The target is an ANR family transcriptional regulator from Salmonella.

Target sequence: MMSERMKQEGLLKGVTSAALRQHQSRGREALRLEMAGDYAAAARAWQQTANRAPHPQWRLFARERARQWRGKKAIIHRQGN

Starting binder, the first parent sequence: MEEEIKEAVSKIREKFPNLDEELKKILDEIEKNADKLVKGEEEGTWKRFLKLYDKLREKGIKELKEKEGKSDELIDLFSGLIMIIFSRREVQ

Modelled complex:
């Protein structure tokens, strides 16, 4: 009872349970792209996550992660160089 | 909450009982530090977690490409676990 109410109160600062699940689903996809090694796609996915984030703190987190992956270039494959 | 993290770890163990030892160690470390990860007050714990995730990412890519039949579900479950940590971390 208390745990549910405290979670609801924290989420009620602009976030429904559905919005939380959607945010987690978008971030999960961005992480999947990180694990696939597609850092450019991961950066774009984190930016989209930030654009749709239902809470300012989550928006800032996703925006910073997108920036980190854009600034960290993927390991360049040597092509006979 | 740390309970969500522990539940996600348990689900991975349940579906993949024969995980590589290094992946098991990563799950153990996350579960052991779940409370500290959620509270976000110890930068050292957070940095160590990020290094564990980097290790998971590099090892996961190599091993999962070699075991294509199981790779998508394992990646999906780990991605879910990591996102719970990212979305439940108290930020200040």
């Amino acid at each position: 009872m208390m745990s549910e109410r405290m979670k609801q109160e924290g989420l009620l600062k602009g976030v429904t349970s559905a919005a939380l699940r959607q945010h987690q689903s978008r971030g999960r996809e961005a992480l999947r792209l990180e694990m696939a090694g597609d850092y450019a796609a991961a950066a774009r996915a984190w930016q989209q996550t930030a654009n749709r984030a239902p809470h300012p703190q989550w928006r800032l987190f996703a925006r910073e992660r997108a920036r980190q992956w854009r600034g960290k270039k993927a390991i360049i494959h040597r092509q006979g160089n | 909450m740390e309970e969500e993290i522990k539940e996600a770890v348990s689900k991975i163990r349940e579906k993949f009982p024969n995980l590589d030892e290094e992946l098991k160690k990563i799950l153990d470390e996350i579960e052991k530090n779940a409370d500290k990860l959620v509270k976000g007050e110890e930068e050292g714990t957070w940095k160590r977690f990020l290094k564990l995730y980097d290790k998971l990412r590099e090892k996961g890519i190599k091993e999962l490409k070699e075991k294509e039949g199981k790779s998508d579900e394992l990646i999906d479950l780990f991605s879910g676990l990591i996102m719970i940590i990212f979305s439940r971390r108290e930020v200040q």

Every structure and binding effect described here is predicted by computation, not measured.

## Mutant 1

True or false: a binder with glutamate in place of Arg57 and tyrosine in place of Phe86 is predicted to outperform the parent sequence.

Result: False, it falls far behind. In the parent, Arg57 on helix 3 meets the target's Glu34, Tyr39 and Trp69, while Phe86 on helix 4 rests against Leu31, Trp46, Phe61 and Arg65. The mutant has no reliable pose, so neither substitution can be singled out.

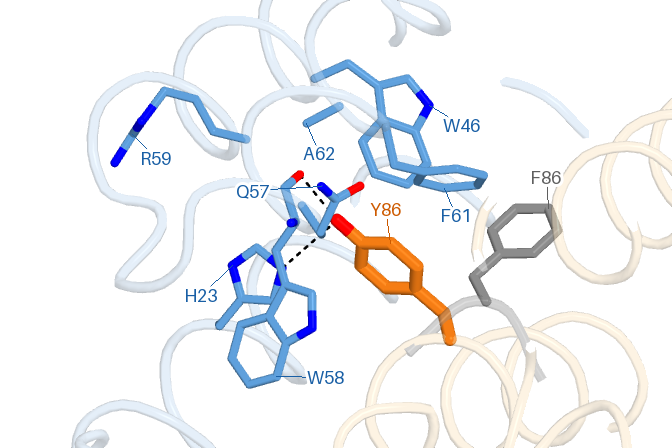
Tyrosine replacing Phe86 near the target's Trp46 and Phe61, with the old side chain gray, the new orange and target residues blue. Dashes in these pictures mark polar contacts in a single prediction; the text goes by what most predictions agree on, which may be fewer bonds.

## Mutant 2

Would you expect threonine in place of Ser79 to loosen the binder's predicted hold?

Result: Yes, it loosens. Ser79, on helix 4, only grazes the target's Arg28, Leu31, Arg32 and Met35. Threonine presses against Leu31 and Arg32, so its added methyl may crowd the site.

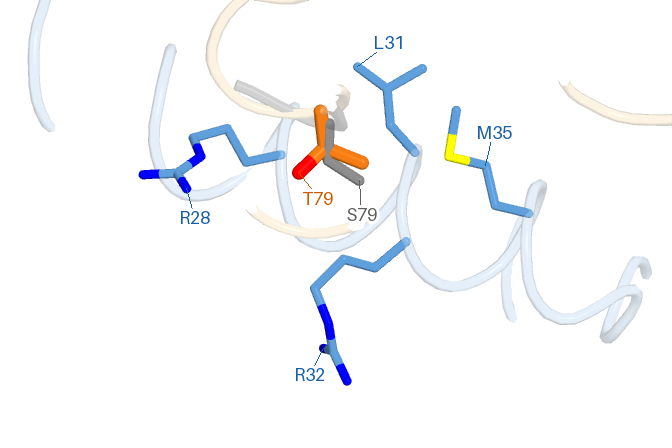
Threonine replacing Ser79 beside the target's Leu31 and Arg32.

## Mutant 3

With threonine in place of Ile61, does the modelled binder become less sticky?

Result: No, it is about equally sticky. Helix 3 exchanges isoleucine's packing on the target's Met35 and Ala36 for hydrogen bonds to the Met35 backbone, apparently an even trade. The parent stays.

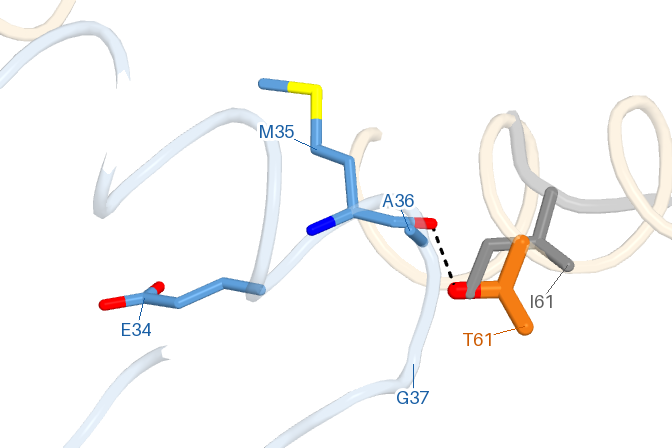
Threonine replacing Ile61 beside the target's Met35 and Ala36.

## Mutant 4

True or false: lysine in place of Ile61, glutamate in place of Asp76 and tyrosine in place of Phe86 improve predicted binding.

Result: False, it is much worse. Asp76 forms salt bridges with the target's Arg28 and Arg32 in the parent, but no dependable pose emerges for comparison. Tyr86 also appears in mutant 1, making its hydroxyl a suspect, though it is never tested alone.

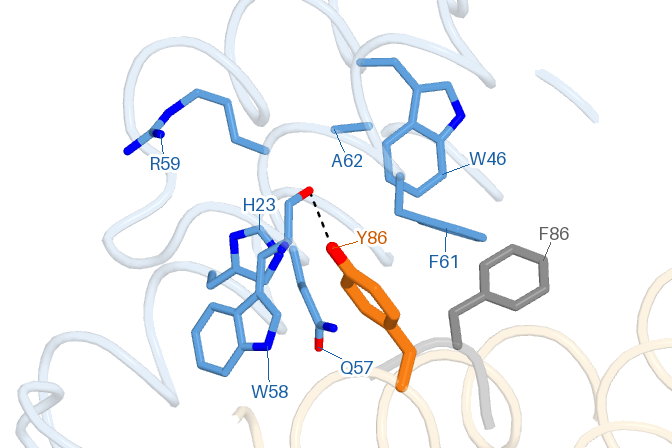
Tyrosine replacing Phe86 near the target's Trp46, Trp58 and Phe61.

## Mutant 5

Should phenylalanine in place of Met1 and alanine in place of Ser79 loosen the computed hold?

Result: Yes, it loosens. The previously free first residue reaches the target's Glu9, and Ala79 nestles against Arg28, Leu31 and Arg32. These gains do not explain the decline, though losing serine's hydroxyl might.

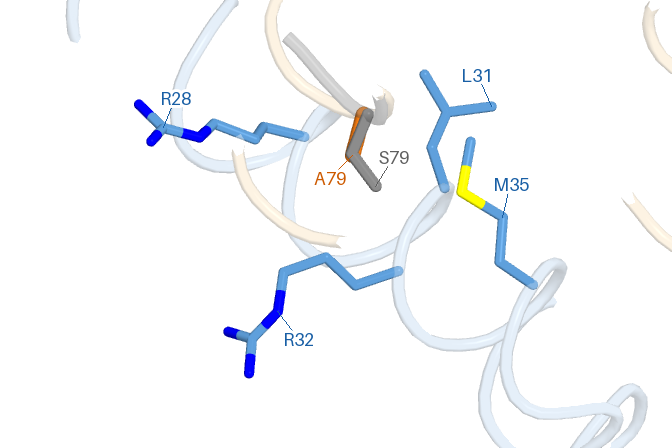
Alanine replacing Ser79 near the target's Arg28, Leu31 and Arg32.

## Mutant 6

Is the binder predicted to be less sticky with histidine in place of Tyr53, tryptophan in place of Arg57 and phenylalanine in place of Ile61?

Result: Yes, far less. The parent's Tyr53 lies against the target's Leu31, Glu34 and Met35 and hydrogen-bonds to Glu34. Changing three interface residues on helix 3 may spoil that face's fit, but the pose is too uncertain to say how.

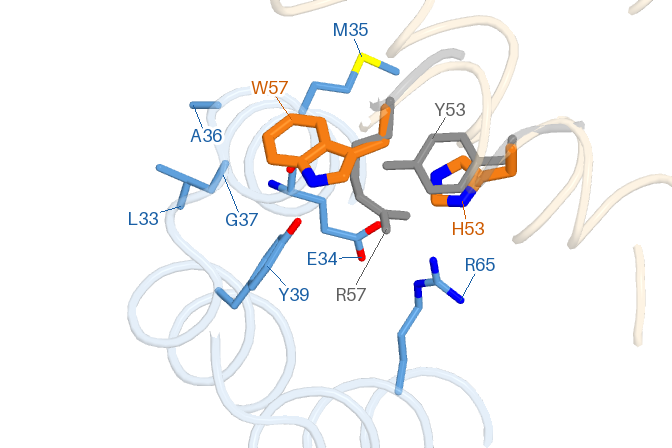
Trp57 and His53 overlaid on the earlier pose, near the target's Glu34, Met35 and Tyr39.

## Mutant 7

True or false: the mutant with tyrosine in place of Phe78 is expected to outperform the parent sequence.

Result: False, it does far worse. Both rings, on helix 4, touch the target's Met35, so the contacts offer no explanation. Perhaps the hydroxyl is buried without a partner.

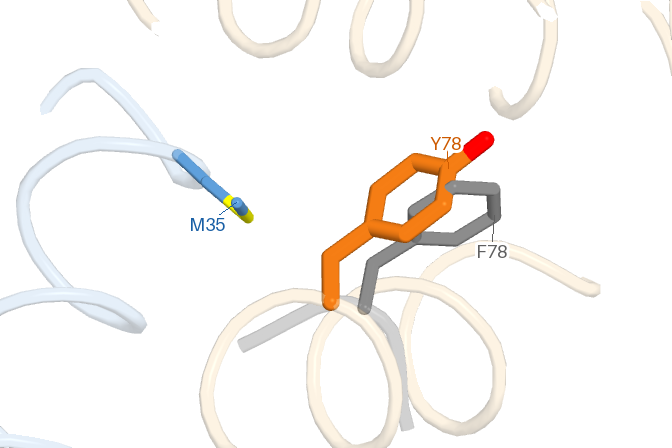
Tyrosine replacing Phe78 beside the target's Met35.

## Mutant 8

Would you expect glutamine in place of Ile61 and leucine in place of Val91 to loosen the modelled hold?

Result: No, it tightens, and this mutant becomes the parent sequence. Gln61 keeps isoleucine's contact with the target's Met35, touches Gly37, and hydrogen-bonds to Tyr39 and the Glu34 backbone. At the end of helix 4, Val91 only brushes the target's Gln57, whereas the longer leucine packs against Trp58. Either substitution could be responsible.

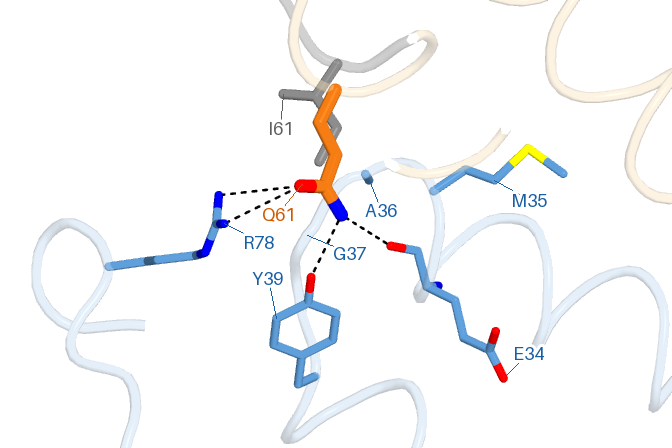
Glutamine replacing Ile61 near the target's Glu34, Met35, Gly37 and Tyr39.

## Mutant 9

With glutamate in place of Gly60, glutamine in place of Leu77 and glutamate in place of Arg88, does predicted stickiness fall?

Result: Yes, sharply. Glu60 presses on the target's Met35, which glycine hardly touches, while positions 77 and 88 lose faint contacts. The binder shifts, and its Tyr53 lets go of the target's Glu34 and Met35. There may be little room at position 60.

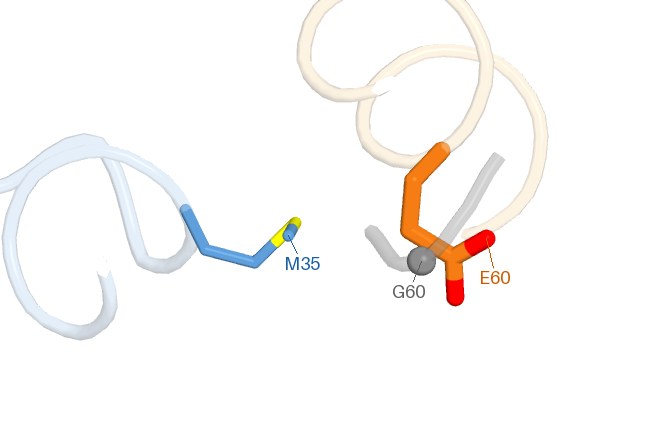
Glutamate replacing Gly60 beside the target's Met35.

## Mutant 10

True or false: methionine in place of Glu90 beats the parent sequence in predicted binding.

Result: True, and it becomes the new parent. Glu90 has no lasting partner, but methionine packs against the target's Gln57 and Phe61. A flexible, nonpolar chain seems to suit this aromatic patch, even though the binder's Phe86 loses touch with the target's Trp46.

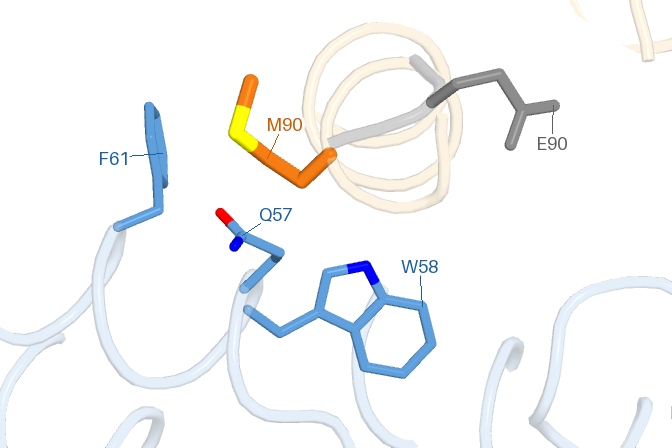
Methionine replacing Glu90 near the target's Gln57, Trp58 and Phe61, with the old binder overlaid on the new pose.

## Mutant 11

Would glutamate in place of Tyr53 loosen the predicted hold?

Result: Yes, it loosens. Tyrosine's packing on the target's Leu31 and Met35 disappears, and like charges meet where it hydrogen-bonded to Glu34. A new salt bridge to the target's Arg65 apparently cannot compensate.

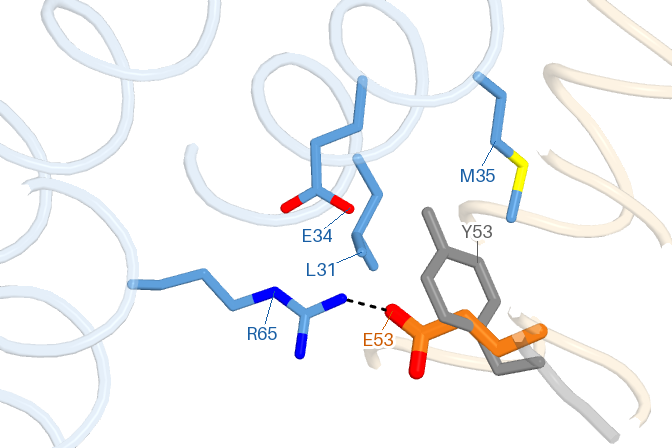
Glutamate replacing Tyr53 near the target's Glu34 and Arg65.

## Mutant 12

Does the modelled binder become less sticky with arginine in place of Glu63, isoleucine in place of Phe86 and tyrosine in place of Arg88?

Result: No, it becomes stickier, and all three substitutions enter the parent sequence. Arg88 only skims the target's Leu20, whereas tyrosine's ring covers Leu12 and Leu20. Ile86 keeps the target's Phe61 but gives up Leu31 and Arg65, and position 63 stays clear of the interface. The new hydrophobic contact is a plausible cause, but is not isolated.

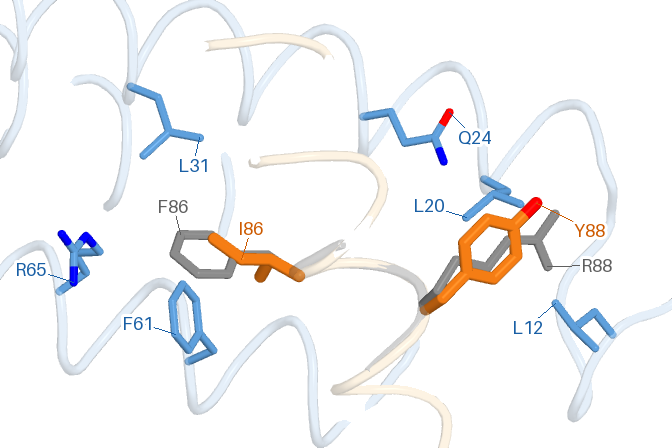
Ile86 and Tyr88 near the target's Leu12, Leu20 and Phe61.

## Mutant 13

True or false: glutamine in place of Arg57 and methionine in place of Gln61 strengthen computed binding.

Result: False, they weaken it. Position 57 keeps the target's Trp69 and bonds to the Glu34 backbone, but leaves Met35. Met61 still touches Met35 yet loses all of glutamine's hydrogen bonds, which may be the greater cost.

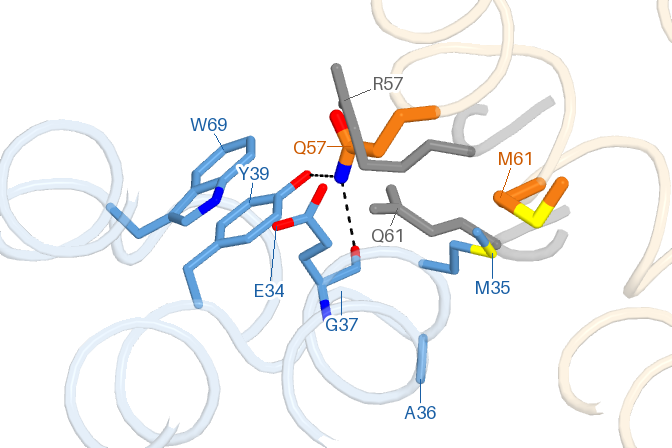
Gln57 and Met61 near the target's Glu34, Met35 and Trp69.

## Mutant 14

Would you expect serine in place of Arg57, valine in place of Gln61 and glutamate in place of Met90 to loosen the predicted hold?

Result: Yes, greatly. Ser57 hydrogen-bonds to the target's Glu34 and Tyr39, but the short Val61 scarcely reaches Met35 and makes none of glutamine's bonds. Glu90 loses the target's Trp58 and reverses mutant 10's substitution, so several losses probably add up.

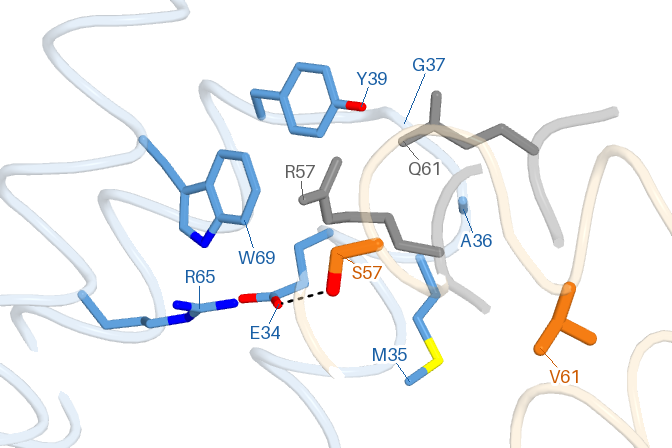
Ser57 and Val61 near the target's Glu34, Met35 and Tyr39.

## Mutant 15

With tyrosine in place of Ser87, is the binder expected to be less sticky?

Result: Yes, much less. Ser87 tucks against the target's Trp58 and hydrogen-bonds to Gln24. Tyrosine gives up that bond and reaches Met6, Gly10 and Leu20, while the binder's Met83 loses the target's Trp46. The large ring may disturb the seating of helix 4.

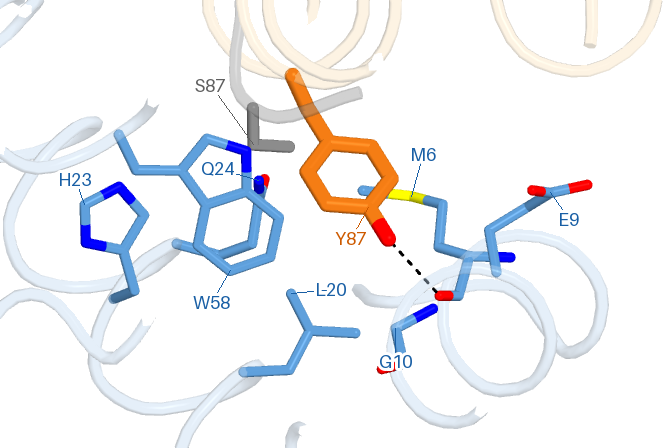
Tyrosine replacing Ser87 near the target's Met6, Gln24 and Trp58.

## Mutant 16

True or false: phenylalanine in place of both Leu64 and Ile84, with aspartate in place of Ser87, improves predicted binding.

Result: False, it drops steeply. Position 64 still touches the target's Ala36, and Phe84 reaches its Met1 and Met6. Asp87 bonds to the target's His23 instead of Gln24, and the binder's Ser79 loses its packing and its bond to the target's Arg32 backbone. Losing the Gln24 bond echoes mutant 15, though any of the substitutions could contribute.

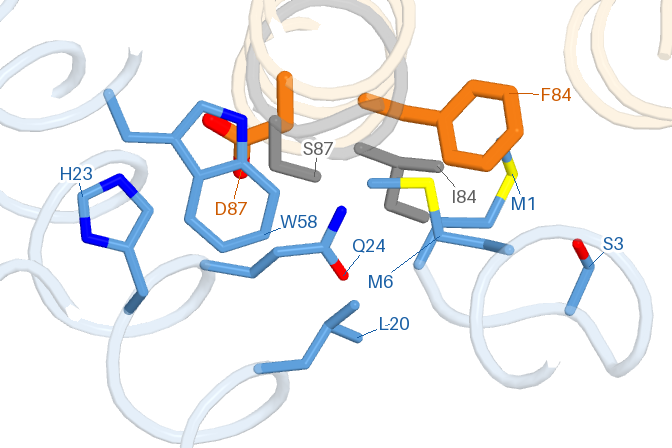
Asp87 and Phe84 near the target's Met6, His23 and Gln24.

## Mutant 17

Should glutamine in place of Ser79 loosen the modelled hold?

Result: Yes, by a wide margin. Glutamine forfeits serine's bond to the target's Arg32 backbone and extends to Met35, which loses contact with the binder's Tyr53 and Leu56. Together with the threonine and alanine mutants, this suggests a site suited to something both tiny and polar.

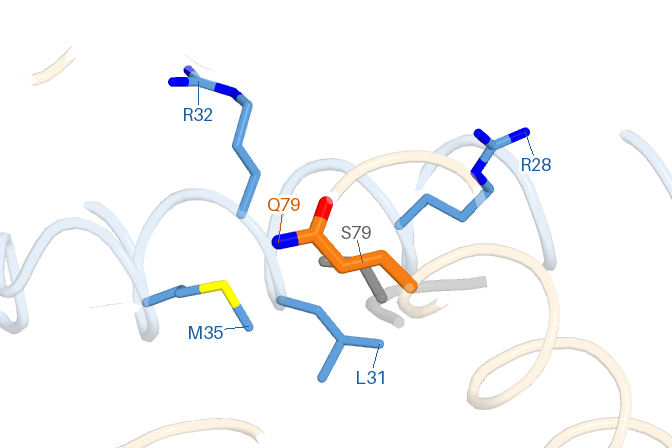
Glutamine replacing Ser79 near the target's Arg32 and Met35.

## Mutant 18

Does lysine in place of Asp76 make the binder less sticky in the prediction?

Result: No, it is about as sticky, and the parent stays. The salt bridge to the target's Arg28 gives way to a backbone hydrogen bond with it and packing against Arg32. Since even a charge reversal is tolerated, the bridge seems dispensable.

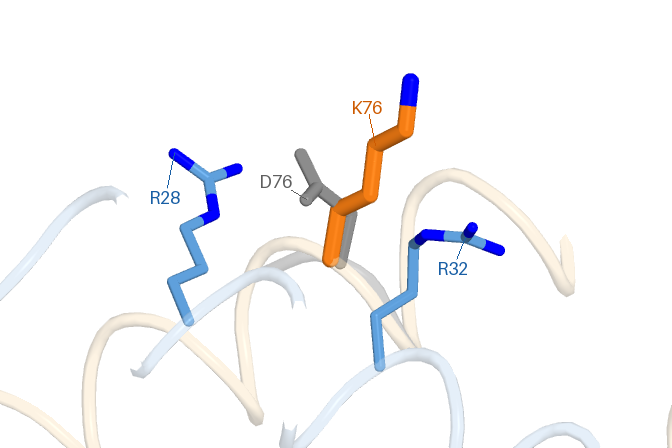
Lysine replacing Asp76 near the target's Arg28 and Arg32.

## Mutant 19

True or false: glutamate in place of both Leu56 and Gly60, with isoleucine in place of Met83, is predicted to outperform the parent sequence.

Result: False, it trails badly. Position 56 leaves the target's Met35, Glu60 presses against it, and Ile83 cannot reach Trp46 as methionine does. The binder shifts and its Tyr53 loses the bond to the target's Glu34, as in mutant 9, which also carries Glu60.

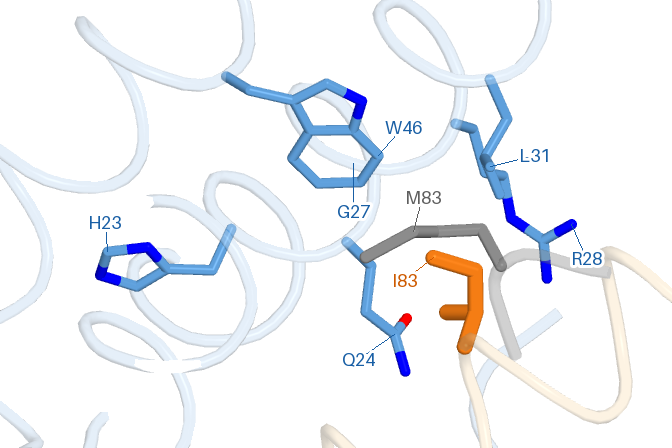
Isoleucine replacing Met83 near the target's Gly27, Leu31 and Trp46.

## What the predictions favor

The best design is mutant 12, which carries Gln61, Arg63, Ile86, Tyr88, Met90 and Leu91. It is predicted to bind far better than the starting binder, with a confidently modelled interface.

Final sequence: MEEEIKEAVSKIREKFPNLDEELKKILDEIEKNADKLVKGEEEGTWKRFLKLYDKLREKGQKRLKEKEGKSDELIDLFSGLIMIIISYRMLQ

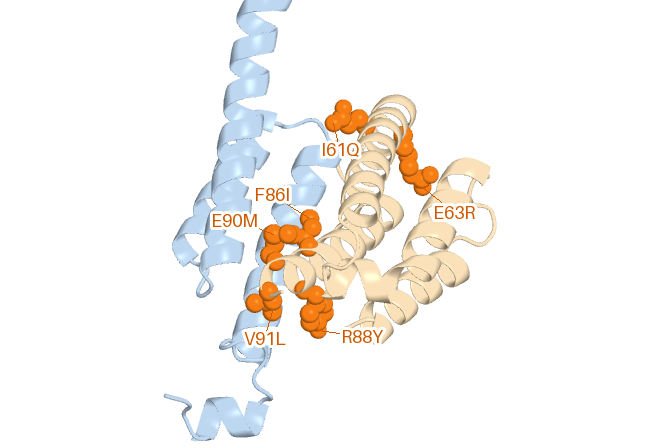
The final complex, with the target pale blue, the binder pale orange and side chains that differ from the start as orange spheres.

On the binder's helix 3, the predictions favor packing around the target's Met35 combined with neutral hydrogen-bonding groups: Tyr53 for the target's Glu34, and Gln61 for its backbone and Tyr39. Leu56 and Arg57 complete this face.

On helix 4, they favor the long Met83 over the target's Gly27 and Leu31, and small serines at 79 and 87 for the Arg32 backbone and Gln24. Ile86, Tyr88, Met90 and Leu91 supply hydrophobic cover for the target's Leu12, Leu20, Trp58 and Phe61, though only Met90 is shown to help by itself. The charge at binder position 76 seems to matter little.

The predictions argue against enlarging either serine, adding a hydroxyl to Phe78 or putting glutamate at 53, and, less directly, against Glu60 and Tyr86.